Reshaping a minibinder for a Streptomyces SCP domain

The target was an SCP domain-containing protein from Streptomyces, or possibly one domain of it. Its binding site spread across helices, strands and loops, mixing nonpolar patches with charged and polar side chains.

Target sequence: MTADSKLAQLAEDFSEDMSLRQFFDHINPDGDSPWERAESAGILDLGGENIARGQSDAQSVMDSWMNSSGHRANILNCSFKRLGVGAHFGDGGPWWTQDFGY

The binder had 92 residues, with a long opening loop followed by two helices.

Starting sequence: RKLRKAEKDPDAITDNEGEETGDHEADPVLMRAIERALEMIVVGFKNWRRTGDPAFFRMFRRGIEIEAEVRRALRAERQRALAEERRREARQ

This is the structural model for those sequences.
Amino acid sequence: MTADSKLAQLAEDFSEDMSLRQFFDHINPDGDSPWERAESAGILDLGGENIARGQSDAQSVMDSWMNSSGHRANILNCSFKRLGVGAHFGDGGPWWTQDFGY
Amino acid sequence: RKLRKAEKDPDAITDNEGEETGDHEADPVLMRAIERALEMIVVGFKNWRRTGDPAFFRMFRRGIEIEAEVRRALRAERQRALAEERRREARQ
């Protein structure tokens, strides 16, 4: 897994957006999918995304993701070579986003 | 054009698709390691953006490296557990 500051920024920005506009969905209120958001940030090979809301620390969020088969499948998918993770501690949160790239 | 990952790719997910399969519990040592790595990634990147201090960028990169190593170990553990479960079911 290679460090990617663009994916980290994408994930942090999305976590902040979910807080600022008070939504919890992979699709933002403008109708943008994770792939559309990634493309706007210059990322053409996003492969997956996990989101979470309310967990107060990394332990809680990772435990929740690993206990969900879909979220766990993304984490354990070794075809993903790049990772970004972001968190925003705002109203209704904390908000977490994990973005995977090929 | 670009494939619709969420629609056609089982690896694309939302939190509202989370059905717990809780049939295999991950090794707590590995879980604590990947959780710490996640924290390093988030804290490292956020503080690097705020300060420009290269020590935080190194923390971010180190967190990514640890995450990748631990996730490979977790995947191997999960694959072994699933294979064992299939063998047990086949002996019914």
């Amino acid at each position: 897994m290679t460090a990617d500051s663009k994916l980290a920024q994408l994930a942090e920005d999305f976590s902040e957006d979910m807080s600022l506009r008070q939504f919890f969905d992979h699709i933002n209120p403008d109708g943008d999918s994770p792939w559309e958001r990634a493309e706007s940030a210059g990322i053409l090979d996003l492969g997956g995304e996990n989101i979470a809301r309310g967990q107060s620390d990394a332990q809680s969020v990772m435990d929740s993701w690993m206990n969900s088969s879909g979220h766990r499948a993304n984490i354990l998918n070794c075809s993903f070579k790049r990772l970004g993770v972001g968190a925003h501690f705002g109203d209704g949160g904390p908000w977490w986003t994990q973005d995977f790239g090929y | 054009r670009k494939l619709r990952k969420a629609e056609k790719d089982p690896d694309a997910i939302t939190d509202n698709e989370g059905e717990e399969t809780g049939d295999h519990e991950a090794d707590p040592v590995l879980m604590r390691a990947i959780e710490r790595a996640l924290e390093m990634i988030v804290v490292g990147f956020k503080n690097w953006r705020r300060t420009g201090d290269p020590a935080f960028f190194r923390m971010f990169r180190r967190g990514i490296e640890i995450e990748a190593e631990v996730r490979r170990a977790l995947r191997a553990e999960r694959q072994r557990a699933l294979a064992e479960e299939r063998r047990r079911e086949a002996r019914q």

Every structure and binding verdict here came from computation, with no experiment behind it. A script chose the replacements and applied each set to the current lead, the best design up to that point.

The first design, p.Lys2Ala/p.Phe45Gln, was computed to be negative for binding compared with the start. Binder Lys2, in the loop, had no steady partner, while Phe45, in helix 1, had rested against target Ser5, Ala8 and Gln9. The variant could not be placed reliably. Losing an aromatic face against that target helix was a plausible cause, though neither replacement was tested alone.

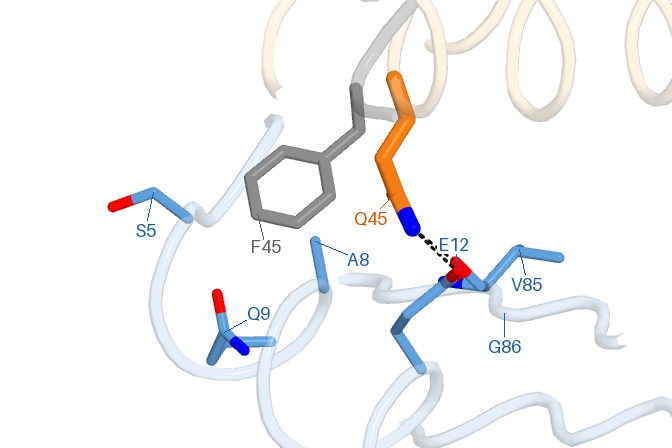
The p.Phe45Gln replacement near target Ser5, Ala8 and Gln9, with the old side chain gray, the new one orange and target residues blue. Dashes in these pictures mark polar contacts in a single prediction; the discussion ignores those that don't recur across predictions.

I'd call p.Ile64Val a predicted winner, and it became the current lead. In helix 2, valine kept isoleucine's contacts with target Met1, Thr2, Ala3 and Leu83, while binder Arg61 gained a contact with target Ala3. Trimming one carbon may have let the helix settle more comfortably.

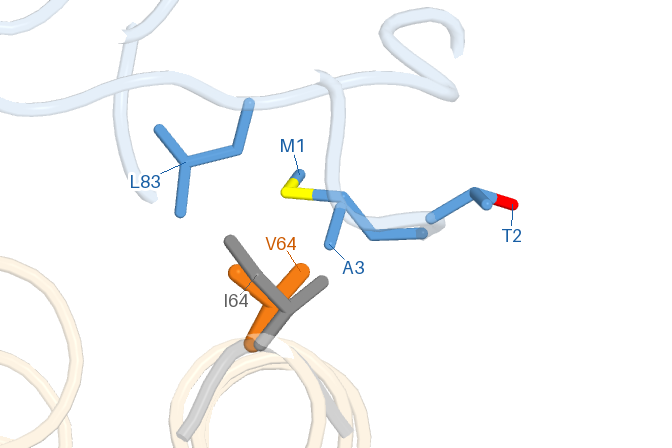
The p.Ile64Val replacement beside target Met1, Thr2, Ala3 and Leu83.

All told, the p.Lys46Leu design was predicted to bind far more weakly than the current lead. In helix 1, Lys46 had formed a salt bridge with target Glu12 and a hydrogen bond to the backbone of target Ala87. Leucine's side chain could supply neither, but without a trustworthy model of the complex, the cause remained open.

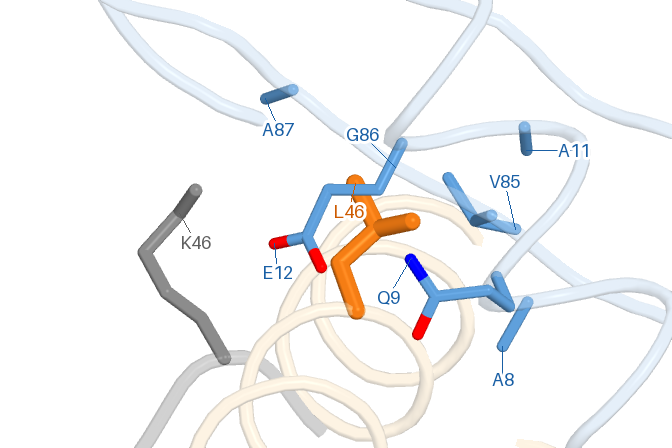
The p.Lys46Leu variant overlaid on the earlier pose, near target Glu12 and Ala87.

With p.Phe60Tyr present, the binder's hold was expected to loosen. In helix 2, Phe60 had nestled against target Ala3, Asp4, Ser5 and Ala8. Tyrosine kept the Ala8 contact and hydrogen-bonded to the Asp4 backbone, but the other packing went, as did binder Arg61's contact with target Ala3. The new bond apparently did not repay the poorer fit.

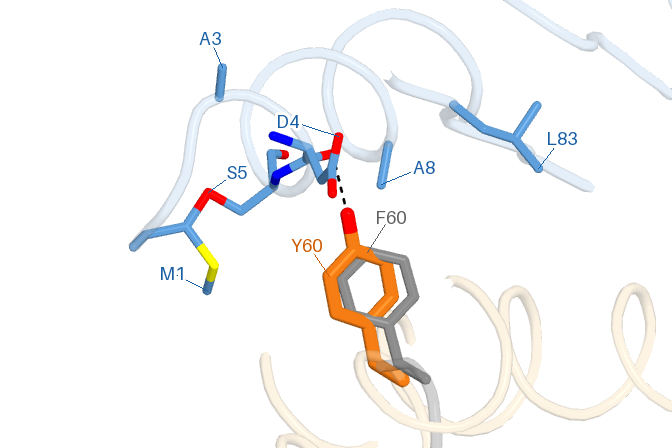
The p.Phe60Tyr replacement among target Ala3, Asp4, Ser5 and Ala8.

Under p.Asp9Gly/p.Arg49Gly, the modelled interaction was strongly disfavoured. The binder's loop residue Asp9 had touched target Phe24, and Arg49 in helix 1 had made a hydrogen bond to target Gln9 and a salt bridge with target Glu12. No dependable pose emerged. Glycine removed both side chains and may also have destabilised the helix, but the blame could not be divided.

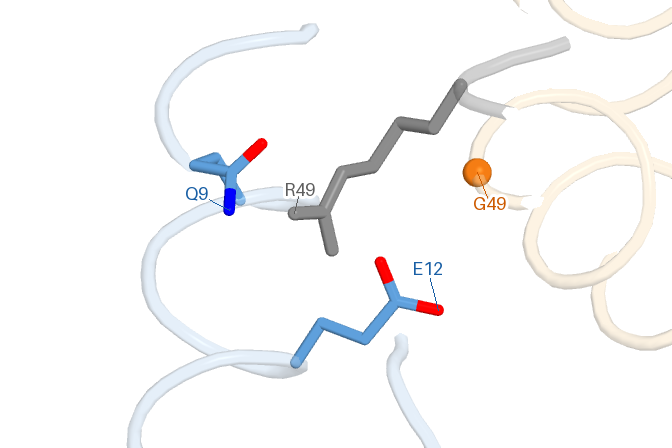
The p.Arg49Gly replacement overlaid on the earlier pose, beside target Gln9 and Glu12.

Adding p.Phe45Ile/p.Arg75Trp was predicted to make binding much weaker. Binder Phe45 had covered target Ser5, Ala8 and Gln9, while Arg75 in helix 2 had hydrogen-bonded to the backbone of target Leu76. The new arrangement was too uncertain to read. Both designs lacking Phe45 had now lost ground, which suggested the ring mattered, although each carried another replacement.

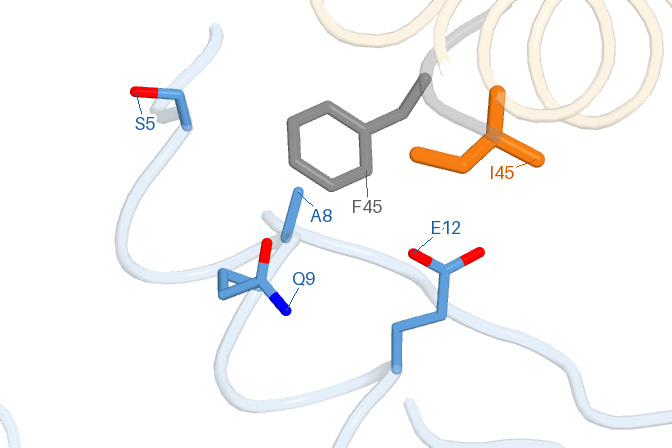
The p.Phe45Ile replacement overlaid on the earlier pose, near target Ser5, Ala8 and Gln9.

Computed against the current lead, p.Pro10Tyr/p.Glu35Thr was strongly negative for binding. In the binder's loop, Pro10 had lain against target Phe24 and Ile51, with its backbone hydrogen-bonded to target His71. In helix 1, Glu35 had touched target Gln59 and Met62, close to the like charge of target Asp63. The variant found no convincing placement. Any relief of repulsion was perhaps outweighed by lost packing or lost proline rigidity.

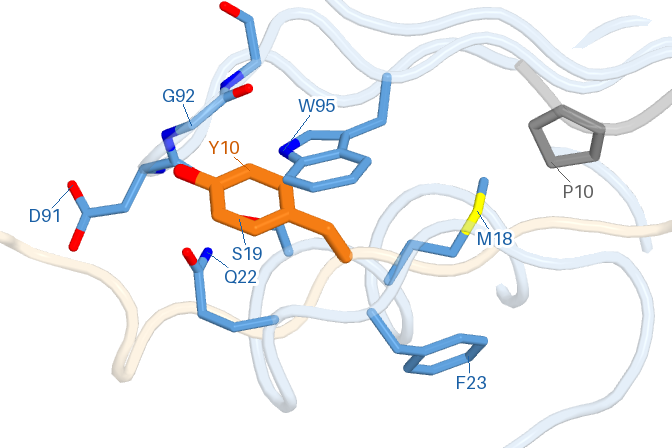
The p.Pro10Tyr replacement overlaid on the earlier pose, with target Met18, Gln22, Phe23 and Trp95.

I'd call p.Asp11Glu/p.Arg78Tyr a predicted winner by a wide margin, and both replacements were carried forward. Binder position 11, in the loop, kept its backbone hydrogen bond to target His26. In helix 2, Arg78 had pressed against another positive charge, target Arg72, whereas tyrosine packed against both that residue and target Leu76. Exchanging repulsion for a neutral ring looked like the useful change.

Elsewhere, binder Asn16 switched a hydrogen bond from target Ser79 to Asn77, binder Thr21 gained one to target Arg72, and binder Leu38 reached target Trp65. Binder Arg71 and Arg75 lost their bonds to the target backbone at Ile75 and Leu76, respectively.

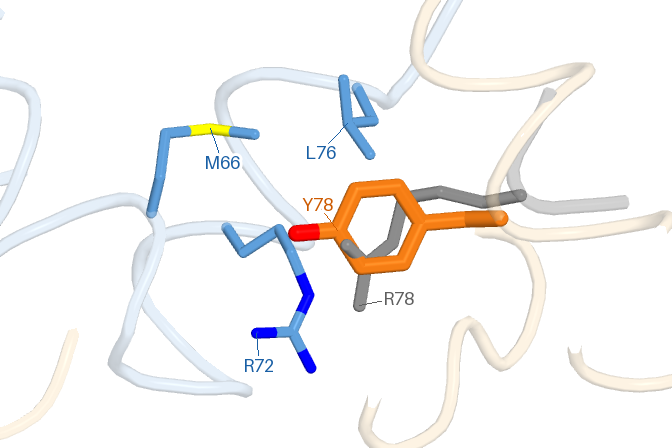
The p.Arg78Tyr replacement beside target Met66, Arg72 and Leu76.

Overall, the p.Val42Ala/p.Arg49Glu design was predicted to bind more weakly. In helix 1, Val42 had packed against target Val85 and Trp96, but alanine only grazed Val85. Binder Glu49 still hydrogen-bonded to target Gln9, yet put a negative charge beside target Glu12 in place of a salt bridge. Either change could have hurt, and a new contact between binder Arg75 and target Cys78 did not rescue the design.

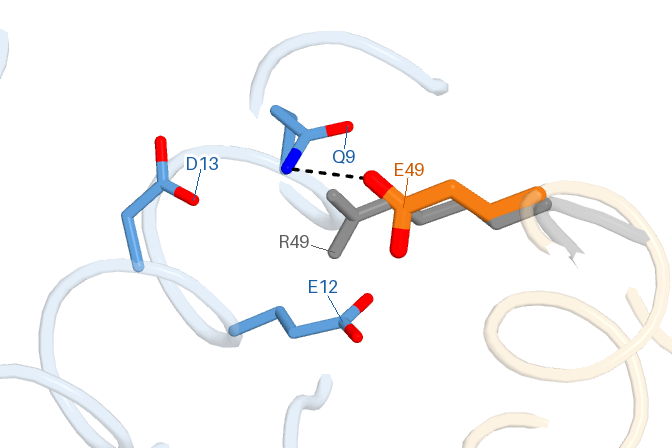
The p.Arg49Glu replacement near target Gln9, Glu12 and Asp13.

With p.Glu7Arg/p.Ile13Val in the loop, the binder's grip was expected to stay about the same, so the current lead stood. Position 7 had no lasting target contact either way. Valine preserved isoleucine's packing against target His26 and Trp35 and its backbone hydrogen bonds to target Glu49 and Asn74, adding some packing against Glu49. That continuity probably explained the tolerance.

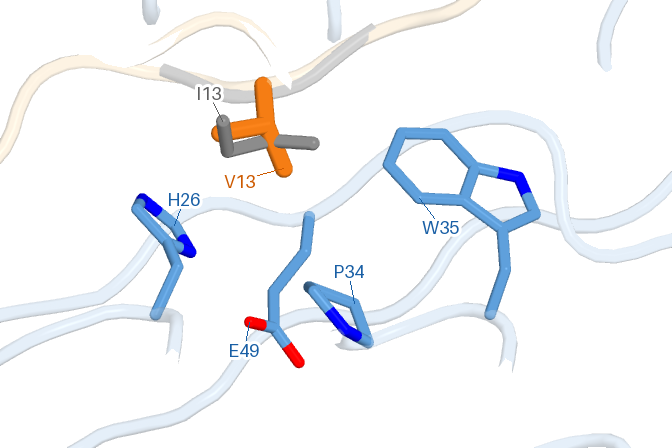
The p.Ile13Val replacement among target His26, Pro34, Trp35 and Glu49.

Under p.Asn16Phe/p.Arg61Glu, the modelled interaction was essentially unaffected, and neither replacement was kept. Binder position 16 traded hydrogen bonds with target Asn77 for packing and stayed against target Phe80, while position 61 touched target Ala3 with either charge. Binder Phe57 and Glu67 gained contacts with target Ser5 and Met1, respectively, and binder Thr14 lost a hydrogen bond to target Asn74. Gains and losses may have cancelled.

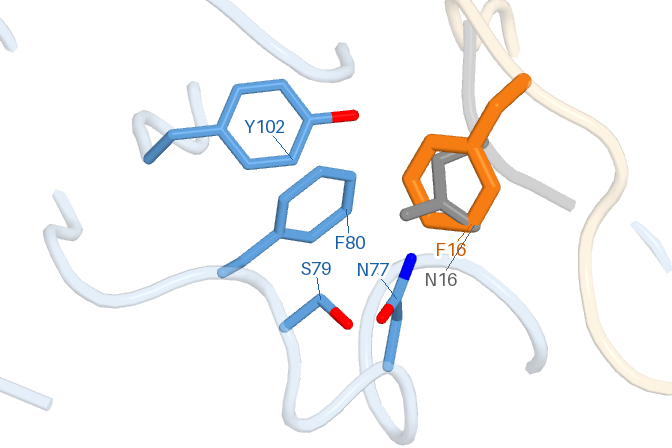
The p.Asn16Phe replacement near target Asn77, Ser79, Phe80 and Tyr102.

Adding p.Glu11Asp made predicted binding about the same, and Glu11 stayed. The hydrogen bond to target His26 survived, as it used the binder's backbone. Because this design undid half of p.Asp11Glu/p.Arg78Tyr at no evident cost, it pointed to Tyr78 as the source of that large gain.

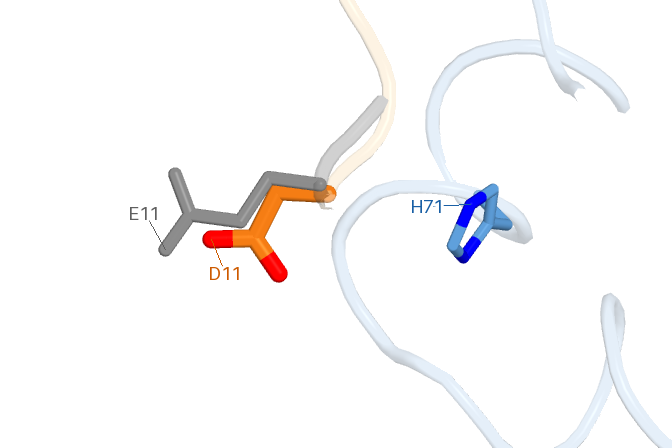
The p.Glu11Asp replacement beside target His71.

Compared with the current lead, p.Asp9Tyr/p.Arg61Ser was computed to be negative for binding. Tyrosine gave up the loop's contact from position 9 to target Phe24, and the short serine scarcely reached target Ala3, where arginine had packed. Binder Leu38 also lost target Val61 and Trp65, and binder Phe45 lost target Glu12, suggesting a wider loosening along helix 1.

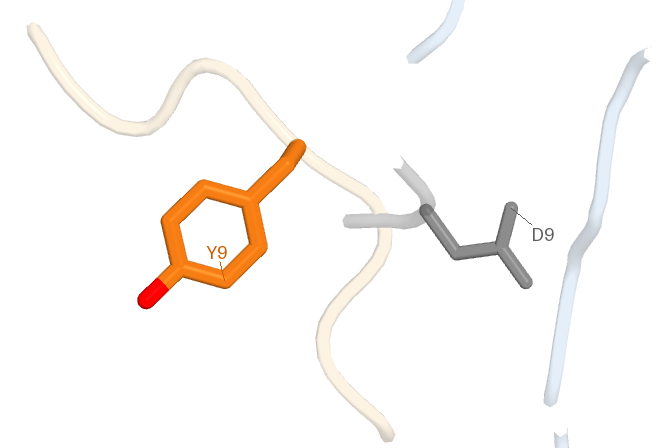
The p.Asp9Tyr replacement with the old binder overlaid on the new pose and no target residue close enough to draw.

I'd call p.Ala26Phe a predicted loser for binding. This loop alanine had no steady partner, and phenylalanine reached target Met66, Arg72 and Leu76. However, binder Tyr78 lost its contacts with those last two residues, and binder Phe45 lost target Glu12. The new ring seemed to compete for a patch that was already well served.

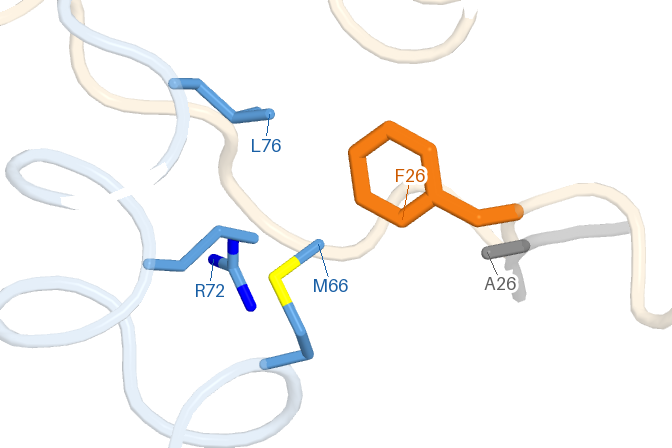
The p.Ala26Phe replacement beside target Met66, Arg72 and Leu76.

All told, the p.Gly22Ile/p.Glu67Phe design was predicted to bind more strongly, and it became the current lead. In helix 2, Glu67 had touched only target Leu83, while phenylalanine also reached target Met1, Met62 and Ile75, a greasy cluster better suited to a ring than a charge. In the loop, Gly22's backbone hydrogen bond to target Arg72 gave way to a glancing contact, but binder Asp23 gained a salt bridge with that arginine. Binder Arg71 regained its bond to the backbone of target Ile75, and binder Leu38 lost target Val61. Either replacement, or both, could have supplied the gain.

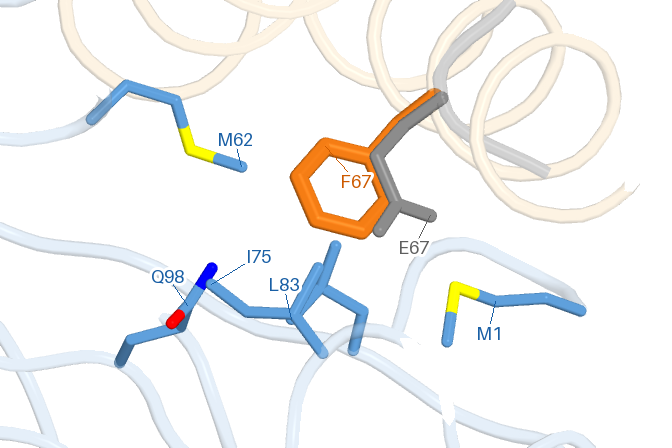
The p.Glu67Phe replacement among target Met1, Met62, Ile75 and Leu83.

With p.Lys46Gly present, the binder's hold was expected to stay roughly level, and the current lead kept its lysine. Glycine lost the salt bridge to target Glu12, which it only brushed, and the hydrogen bond to target Ala87. Those bonds therefore looked dispensable here. Leucine's earlier failure may have reflected nonpolar bulk in a polar spot, or the different lead on which it was tested.

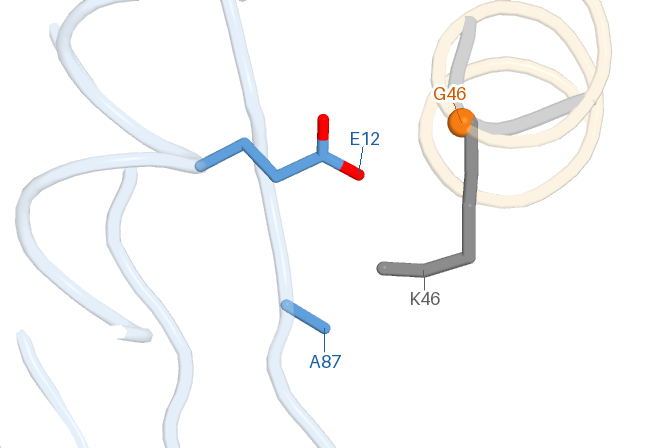
The p.Lys46Gly replacement near target Glu12 and Ala87.

The best design overall was p.Asp11Glu/p.Gly22Ile/p.Ile64Val/p.Glu67Phe/p.Arg78Tyr. It had a confidently modelled interface and was predicted to bind far better than the start.

Final sequence: RKLRKAEKDPEAITDNEGEETIDHEADPVLMRAIERALEMIVVGFKNWRRTGDPAFFRMFRRGVEIFAEVRRALRAEYQRALAEERRREARQ

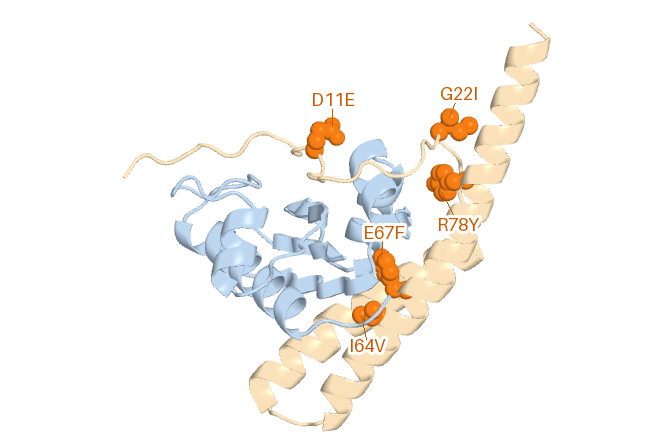
The whole final complex, with the target pale blue, the binder pale orange and side chains that differ from the start as orange spheres.

On binder helix 2, the predictions favoured well-fitted, uncharged side chains: tyrosine at 78 against target Arg72 and Leu76, a compact valine at 64, and phenylalanine over tyrosine at 60. They also favoured Phe67 in the nonpolar cluster around target Met62 and Leu83, though only tested together with Ile22. On helix 1, paired replacements suggested keeping nonpolar bulk at 42, an aromatic ring at 45 and a positive charge at 49 facing target Glu12. Position 46 accepted lysine or glycine, but fared badly with leucine.

In the binder's loop, conservative changes at 11 and 13 preserved the backbone bonds and were tolerated, while designs that altered Asp9 or Pro10 alongside another position fell behind. The predictions argued for avoiding like charges beside target Glu12 and Arg72, and against adding a ring at binder position 26 that competed with Tyr78.